Side-chain swaps in a nanobody against a flavobacterial MmcQ-like protein

The target was an MmcQ-like protein from Flavobacteriia, possibly a single domain of it: MNRDQVIHFCENLPHAEATFPFDEHTLVFKIAGKMFALLPLEKDPQMGLKFPPDLLEALRDEHPAIFHGAYMNPTHWGGVYLDGTAASGELQTWIKTSYNLVVAKLPRAQRTQYPLLP

The starting binder was a 121-residue nanobody: EVQLVESGGGLVQPGRSLTLSCAASGFISDFDRLTWYRQAPGKQRELVAFIIYSVRGYADSVKGRFTISRDNAKNSIYLQMNSLRPEDTALYYCAAAELGRTKSESSKYYWGQGTQVTVSS

The predicted pose of the binder on its target:
């Protein structure tokens, strides 16, 4: 998946909102006001996603598409290249994982509005 | 080289509506990013509204009041501004970009000159 396809995929996720909360150069997708994907538009095609820390550590060691990006907290946020190194199914799974991590940490009163992705 | 020309600015009373237009000399269907910015005197430029590919979004300060749209046949981008407030007073710019698709491909940006919107009693 390229940048265009990733942005389209994120926009079609339930309740996803496209924003520019930091500057005019980094597109951020939010769910319930919380970030789940970051896309810098002025860099080579790449994105930041949230991962479980143990999965992220393993992916950084083993997967060529995963890099140590300068995104947020590096324990939870990893960089992902959008250059064809990752299969489309892998990218979709990682985006859904990030989305679901955010939803799972919402206050109980909100969670019924935001079903986990399958 | 693509040229962008904004129009439709003016003086309006609070609570009224105004439509800005941005005409392109090239095909706006070729652009990946279409954006309205605004800048008030002594302030930094603010991103107001955008279309990135098919995804539309807005600054929190204008959500529910402003609507961005495009008309590819007229090569134009619009900003519908409803319920205008004095703090919406600014010079409004449109911008268009072709975003780089590969590691070695640079993005190309085009800017308009701006149109003044003044919201005052």
């Amino acid at each position: 998946m390229n940048r265009d396809q990733v942005i389209h995929f994120c926009e079609n996720l339930p309740h996803a909102e496209a924003t520019f909360p930091f500057d005019e150069h980094t597109l951020v997708f939010k769910i319930a006001g919380k970030m789940f994907a970051l896309l810098p538009l002025e860099k080579d095609p790449q994105m930041g996603l949230k991962f479980p820390p143990d999965l992220l550590e393993a992916l950084r060691d083993e997967h060529p598409a995963i890099f140590h990006g300068a995104y947020m907290n590096p324990t939870h946020w990893g960089g992902v290249y959008l250059d064809g190194t990752a299969a489309s199914g892998e990218l979709q799974t990682w985006i859904k994982t990030s989305y679901n991590l955010v939803v799972a940490k919402l206050p109980r009163a909100q969670r019924t509005q935001y079903p986990l992705l399958p | 080289e693509v040229q962008l020309v904004e129009s439709g600015g003016g003086l309006v009373q609070p609570g009224r509506s105004l439509t800005l237009s941005c005409a392109a000399s090239g095909f706006i269907s070729d652009f990946d990013r279409l954006t309205w910015y605004r800048q008030a005197p002594g302030k930094q430029r603010e991103l107001v509204a955008f279309i990135i590919y098919s995804v539309r979004g807005y600054a929190d300060s204008v959500k529910g009041r402003f609507t961005i749209s495009r008309d590819n046949a007229k090569n134009s981008i619009y900003l519908q501004m409803n319920s205008l407030r004095p703090e919406d007073t600014a010079l409004y710019y449109c911008a268009a970009a072709e975003l780089g698709r590969t590691k070695s491909e640079s993005s190309k940006y085009y800017w308009g000159q701006g149109t003044q919107v003044t919201v005052s009693s």

Numbering runs sequentially along each chain, with no antibody scheme. The target's site combined a helix (Arg3, Asp4, Ile7, Glu11), a hydrophobic patch (Ala18, Phe20, Leu27, Leu41) and acidic loop residues (Glu24, Glu42, Asp44). At the start, the binder's CDR2 lay across the helix and the patch, Arg33 of CDR1 and several framework residues gathered around target Phe20 and Glu24, and CDR3 reached target Arg3, Glu42 and Asp44.

Every structure here was predicted, and every outcome was a computed judgment of that interface, with nothing measured. Each variant was built on the best design so far, the incumbent, and ranked against it. Swaps always refer to the binder.

V55L/S107R ranked far better than the start and became the incumbent. In CDR2, Val55 had rested against target Ile7 and Glu11, and the longer leucine kept both while reaching Ala18 and Leu27. In CDR3, Ser107 had only grazed target Leu41, whereas arginine formed a salt bridge with target Asp44. Binder Leu99 also settled against Leu41, though some contacts went, including the salt bridge from binder Lys63 to target Glu17 and the hydrogen bond from binder Tyr109 to target Glu42. Fuller hydrophobic packing and the new charge pair were both plausible contributors.

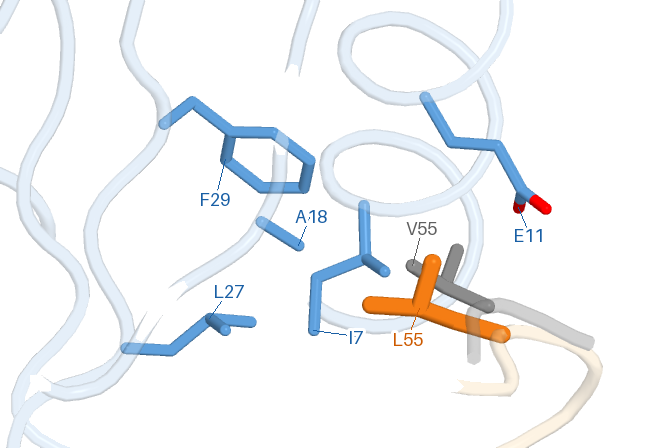
V55L among target Ile7, Glu11, Ala18 and Leu27, with the old side chain gray, the new one orange and the target's residues blue. These views use one predicted model apiece and draw its polar contacts as dashes; the text goes by what most predictions agree on, which may be fewer bonds.

Y53L/Y109I ranked far worse than the incumbent. Tyr53 in CDR2 had lain against target Arg3, Asp4 and Ile7, and Tyr109 in CDR3 against target Glu42. The variant could not be placed reliably on the target, so there were no new contacts to read. Smaller aliphatic side chains may have been poor substitutes for broad rings at either position or both.

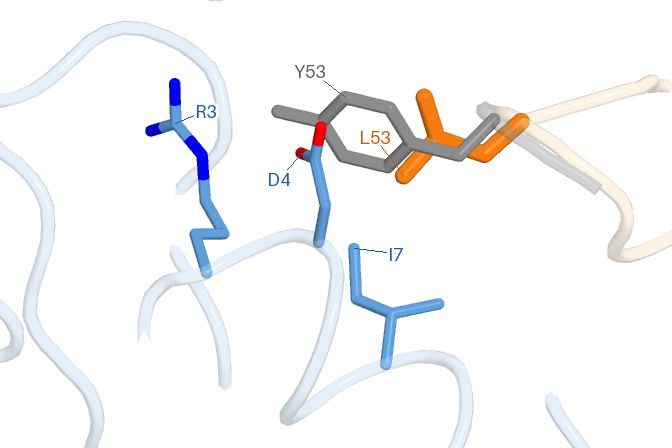
Y53L beside target Arg3, Asp4 and Ile7.

With I52M/R107D, the ranking fell steeply, and the predicted binding mode became uncertain. Ile52 in CDR2 had touched target Phe20, and a flexible methionine might have fitted that ring less snugly. Aspartate at binder position 107 reversed the charge that had paired with target Asp44, so repulsion from the acidic loop was another candidate explanation.

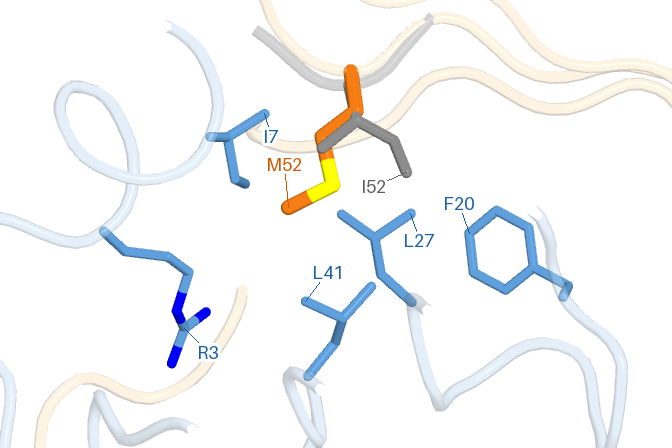
I52M with target Phe20, Leu27 and Leu41 among its neighbors.

Y53R, made alone, ranked far worse and gave no trustworthy pose. Arginine might have seemed a natural partner for target Asp4, but the tyrosine had also covered target Arg3 and Ile7. A flexible cation was presumably a poor match for a surface that included another cation and a hydrophobic side chain.

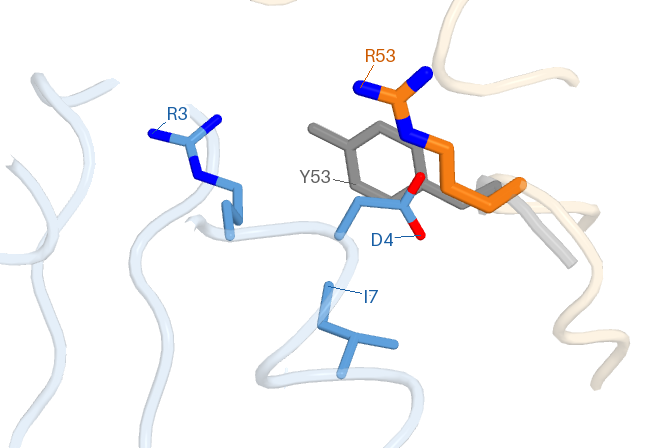
Y53R laid onto the earlier design's pose, next to target Arg3, Asp4 and Ile7.

Y53S landed far below the incumbent. Serine retained a hydroxyl but gave up the ring that had spanned the target helix, and the complex was no longer predicted with confidence. That suggested a hydroxyl on a short side chain could not replace the tyrosine's reach and packing surface.

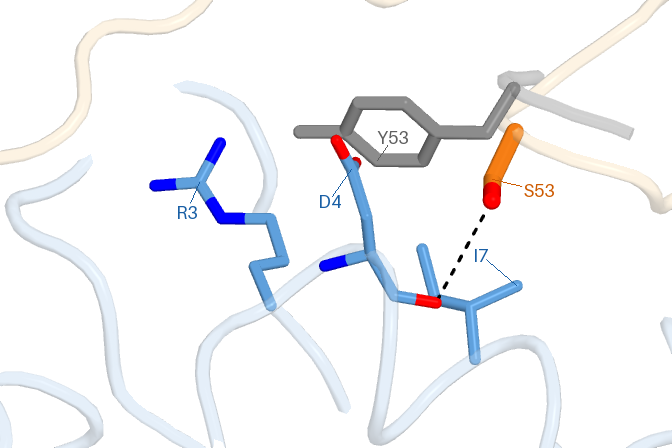
Y53S and the target helix residues Arg3, Asp4 and Ile7.

Y53H also ranked far worse, again without a dependable pose. Histidine offered a flat aromatic ring, but a smaller and more polar one. Taken with the arginine and serine results, this implied that the surface formed by target Arg3, Asp4 and Ile7 preferred the size and character of tyrosine, and that aromaticity alone was insufficient.

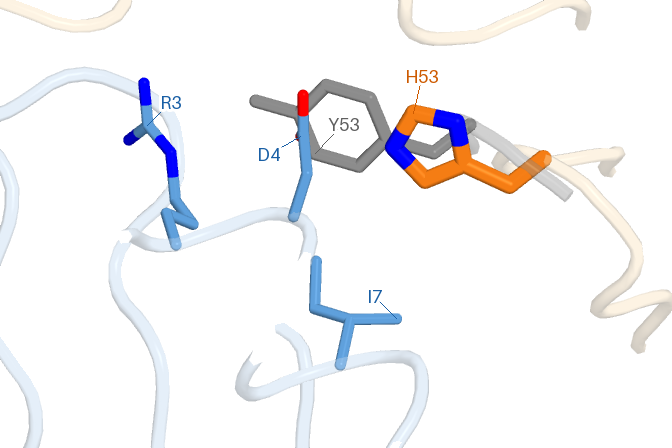
Y53H shown with target Arg3, Asp4 and Ile7.

R101L dropped the design a long way in the ranking. Arg101 in CDR3 had leaned on target Asn2, while leucine only brushed target Pro45. Elsewhere, binder Arg107 gained a hydrogen bond to the backbone of target Lys43 but came close to the like charge of target Arg3, and binder Arg33 left target Phe20. The cost may have come from this rearrangement as much as from the lost local contact.

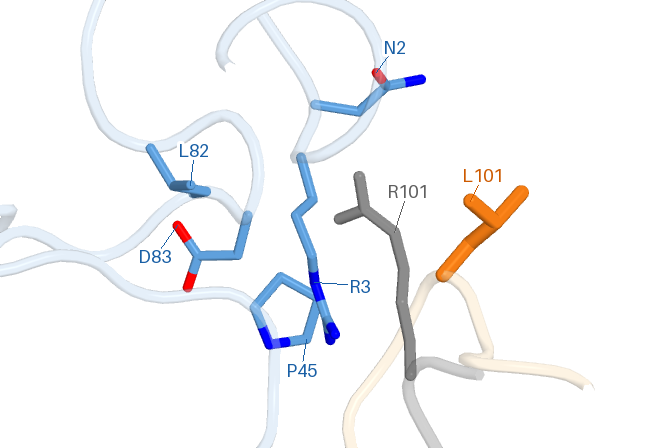
R101L near target Asn2, Arg3 and Pro45.

L99V/Y109L came out far worse. In CDR3, Leu99 had met target Leu41 and Tyr109 had met target Glu42, but neither replacement held a steady contact. The salt bridge between binder Arg107 and target Asp44 disappeared too. Both new side chains were probably too short to reach their partners, though their shares of the loss could not be separated.

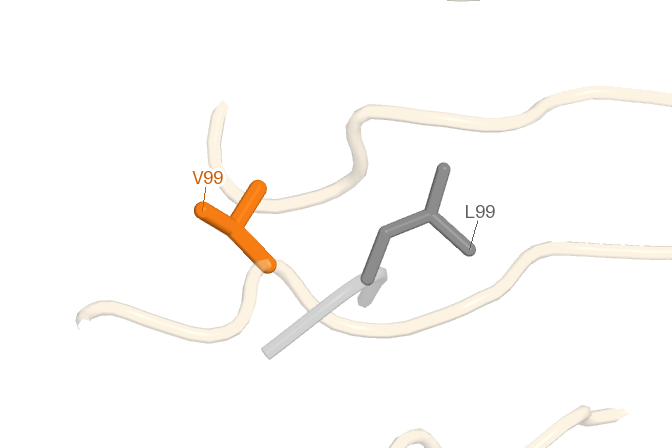
L99V with the old binder laid onto the new pose and no target residue close enough to draw.

L55I ranked far worse, although it only moved a branch point in the side chain. Leucine had connected target Ile7 and Glu11 on the helix with Ala18 and Leu27 on the strands. Isoleucine kept the strand contacts and added target Phe20, but let go of the helix. Binder Arg33 traded target Phe20 and the Glu24 backbone for His25 and Glu42, binder Arg45 lost its salt bridge to target Glu24, and binder Asp32 approached the like charge of target Asp4. Since the earlier valine had not spanned helix and strands either, branching next to the backbone seemed to suit this spot poorly.

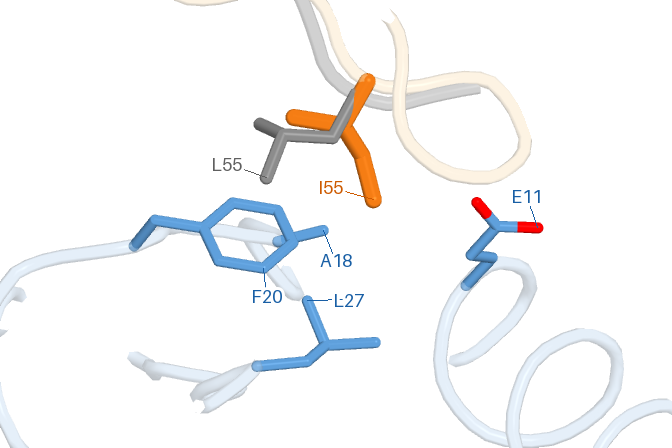
L55I with the old binder laid onto the new pose, among target Glu11, Ala18, Phe20 and Leu27.

K103N left the ranking essentially unchanged and was not carried forward. Lys103 in CDR3 had made only glancing contact with target Asp44, and asparagine sat against the same residue. Despite the opposite charges, the lysine had formed no salt bridge there, which may explain why its charge was dispensable.

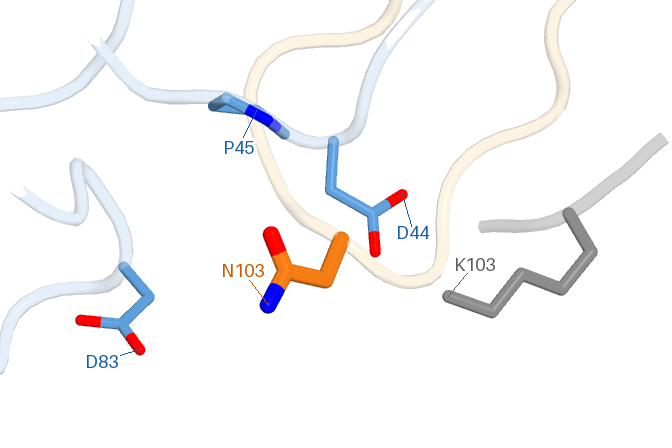
K103N with the old binder laid onto the new pose, near target Asp44, Pro45 and Asp83.

F50Q/T102Q ranked far below the incumbent. Gln50 in CDR2 still touched target Phe20, but with a polar amide in place of a ring, and binder Arg33 and Leu47 both lost hold of that residue. In CDR3, Thr102 had lacked a stable partner, and glutamine merely skimmed target Asp44 and Pro45. New contacts from binder Arg33 to target His25 and binder Ile52 to target Leu41 did not compensate. Thinner packing around target Phe20 was a likely cause, but neither swap was tested alone.

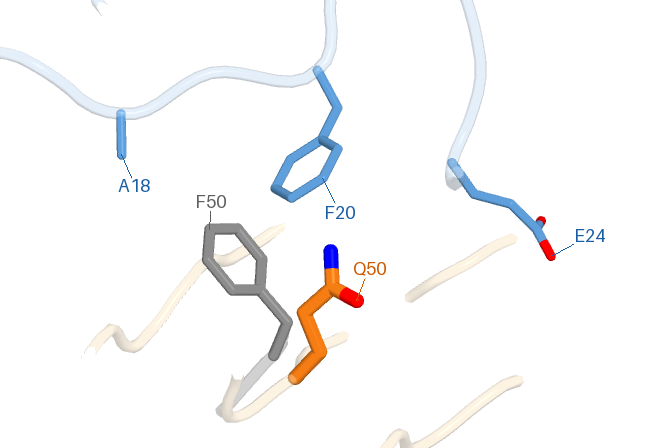
F50Q beside target Ala18, Phe20 and Glu24.

E98K/G100P ranked better, and both CDR3 swaps joined the incumbent. Binder position 98 had no steady target contact with either side chain. Gly100 had been just within reach of target Arg3, whereas Pro100 made a backbone hydrogen bond to it. Binder Tyr109 regained its hydrogen bond to target Glu42, while binder Arg107 lost its salt bridge to target Asp44. Proline restricts the backbone and may have steadied the loop, and lysine may have improved the charge match to an acidic site. The credit belonged to the pair.

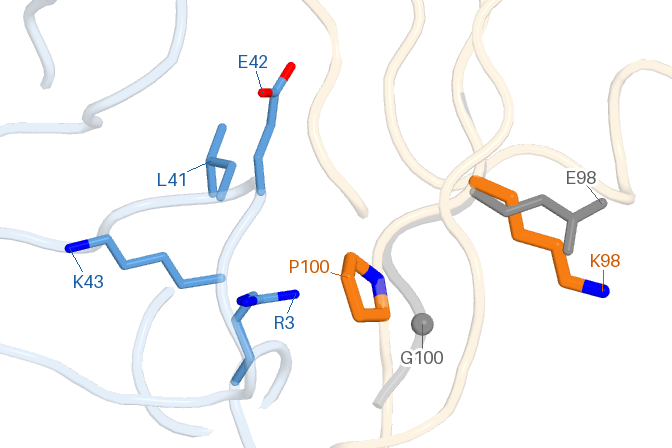
G100P and E98K with target Arg3, Leu41, Glu42 and Lys43.

R107S improved the ranking and became the incumbent, restoring the starting residue. With its salt bridge already gone, binder Arg107 had simply rested on target Glu42. Serine hydrogen-bonded to that glutamate, and binder Pro100 gained contact with target Lys43. A small donor apparently fitted this version of the loop better than a long cation. This hinted that V55L had driven the earlier gain, although CDR3 had changed in between.

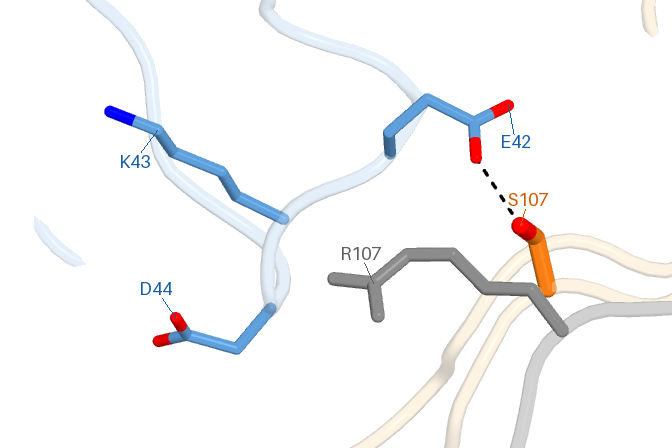
R107S alongside target Glu42, Lys43 and Asp44.

S54Y/K103V ranked far worse. Ser54 in CDR2 had lightly touched target His8 and Glu11, and tyrosine made similarly slight contact with target Asp4. Binder Val103 lay against target Asp44 as lysine had, but the hydrogen bond from binder Ser107 to target Glu42 was lost. Added bulk by the helix or a nonpolar group by the acidic loop could have hurt, but these modest contact changes did not fully explain the drop.

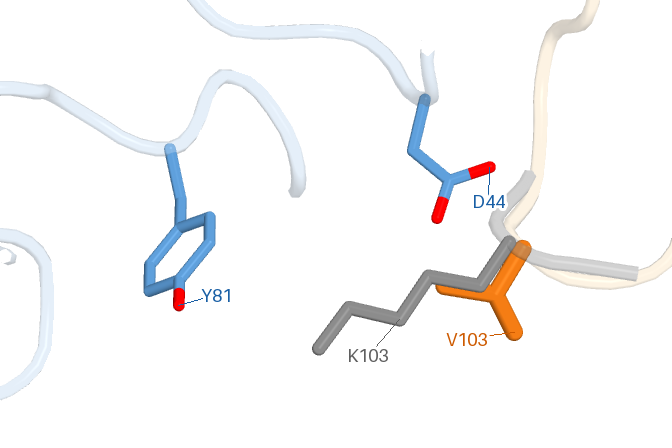
K103V near target Asp44 and Tyr81.

L99H/P100T fell far behind the incumbent, with no reliable placement on the target. Binder Leu99 had packed against target Arg3 and Leu41, while Pro100 had bonded to Arg3 through its backbone and touched target Glu42 and Lys43. Histidine made a hydrophobic position more polar and threonine removed the proline's constraint, either of which could have unsettled CDR3.

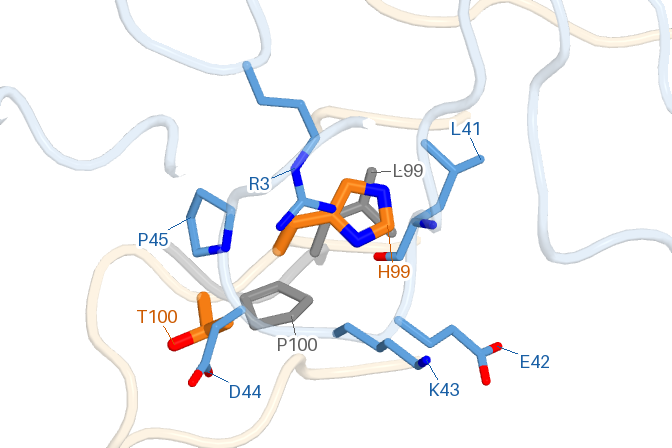
P100T and L99H with target Arg3 and the loop from Leu41 to Pro45.

For I52E/R101F, the ranking was far worse and the pose too uncertain to interpret. Binder Ile52 had sat against target Phe20, where a carboxylate would be expected to pay heavily for shedding water. Binder Arg101 had by then only a marginal contact with target Pro45, but replacing it with leucine had already been costly, so the phenylalanine could not be assumed harmless.

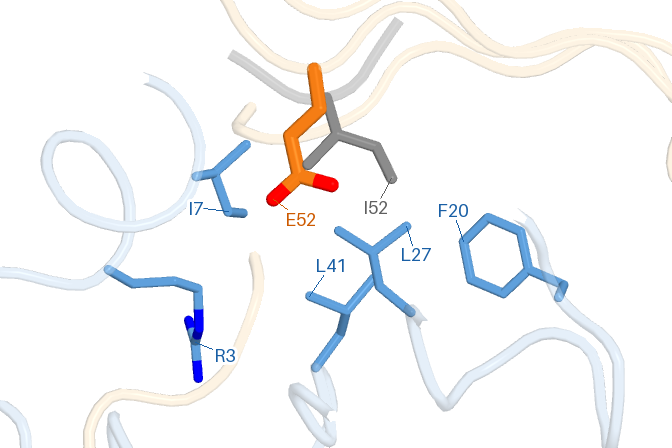
I52E laid onto the earlier design's pose, near target Phe20, Leu27 and Leu41.

P100G/K103L ranked far worse. Binder Gly100 kept the backbone hydrogen bond to target Arg3 but lacked the proline's contacts with target Glu42 and Lys43. Binder Leu103 still touched target Asp44, while binder Tyr109 lost both its packing and its hydrogen bond with target Glu42. This fitted the idea that proline organized the loop, though a hydrophobic residue at 103 might also have contributed.

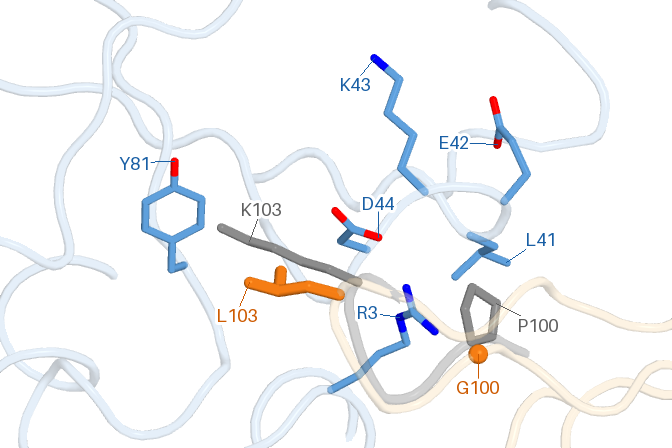
P100G and K103L with target Arg3, Glu42, Lys43 and Asp44.

The best design overall was the incumbent left by R107S, which differed from the start by V55L/E98K/G100P. It ranked far better than the start, and its interface was predicted with confidence.

Its sequence was: EVQLVESGGGLVQPGRSLTLSCAASGFISDFDRLTWYRQAPGKQRELVAFIIYSLRGYADSVKGRFTISRDNAKNSIYLQMNSLRPEDTALYYCAAAKLPRTKSESSKYYWGQGTQVTVSS

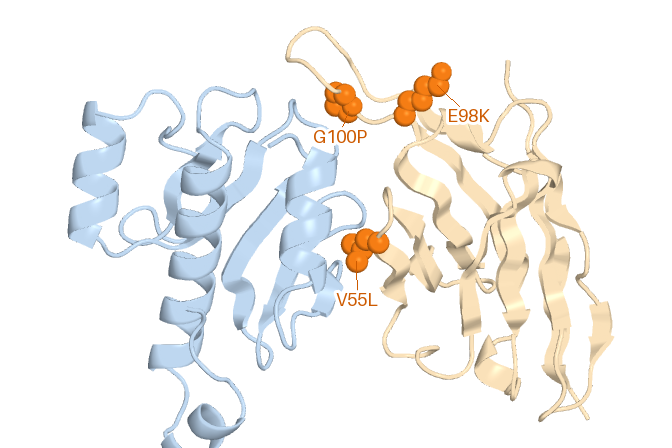
The whole final complex, with the target pale blue, the binder pale orange and the side chains that differ from the start as orange spheres.

Against this target, the predictions favored a closely fitted, largely hydrophobic CDR2. The clearest evidence was for tyrosine at binder position 53, covering target Arg3, Asp4 and Ile7, and leucine at 55, linking the helix to target Ala18 and Leu27. Binder Phe50 and Ile52 supplied nonpolar packing on target Phe20, though they were changed only in paired swaps. Binder Arg33, Tyr37, Arg45 and Leu47 held target Glu24 through hydrogen bonds, a salt bridge and packing, and were never varied.

In CDR3, the predictions favored a hydrophobic Leu99 against target Leu41, Pro100 together with Lys98, and the hydroxyl-bearing Ser107 and Tyr109 bonded to target Glu42. They also favored keeping binder Arg101 despite its sparse contacts, while position 103 tolerated a neutral polar residue. The swaps to avoid were smaller or charged residues at 53, isoleucine at 55 and leucine at 101. On the weaker evidence of paired swaps, so were polar residues facing target Phe20, shorter side chains at 99 and 109, aspartate at 107 and hydrophobic residues at 103.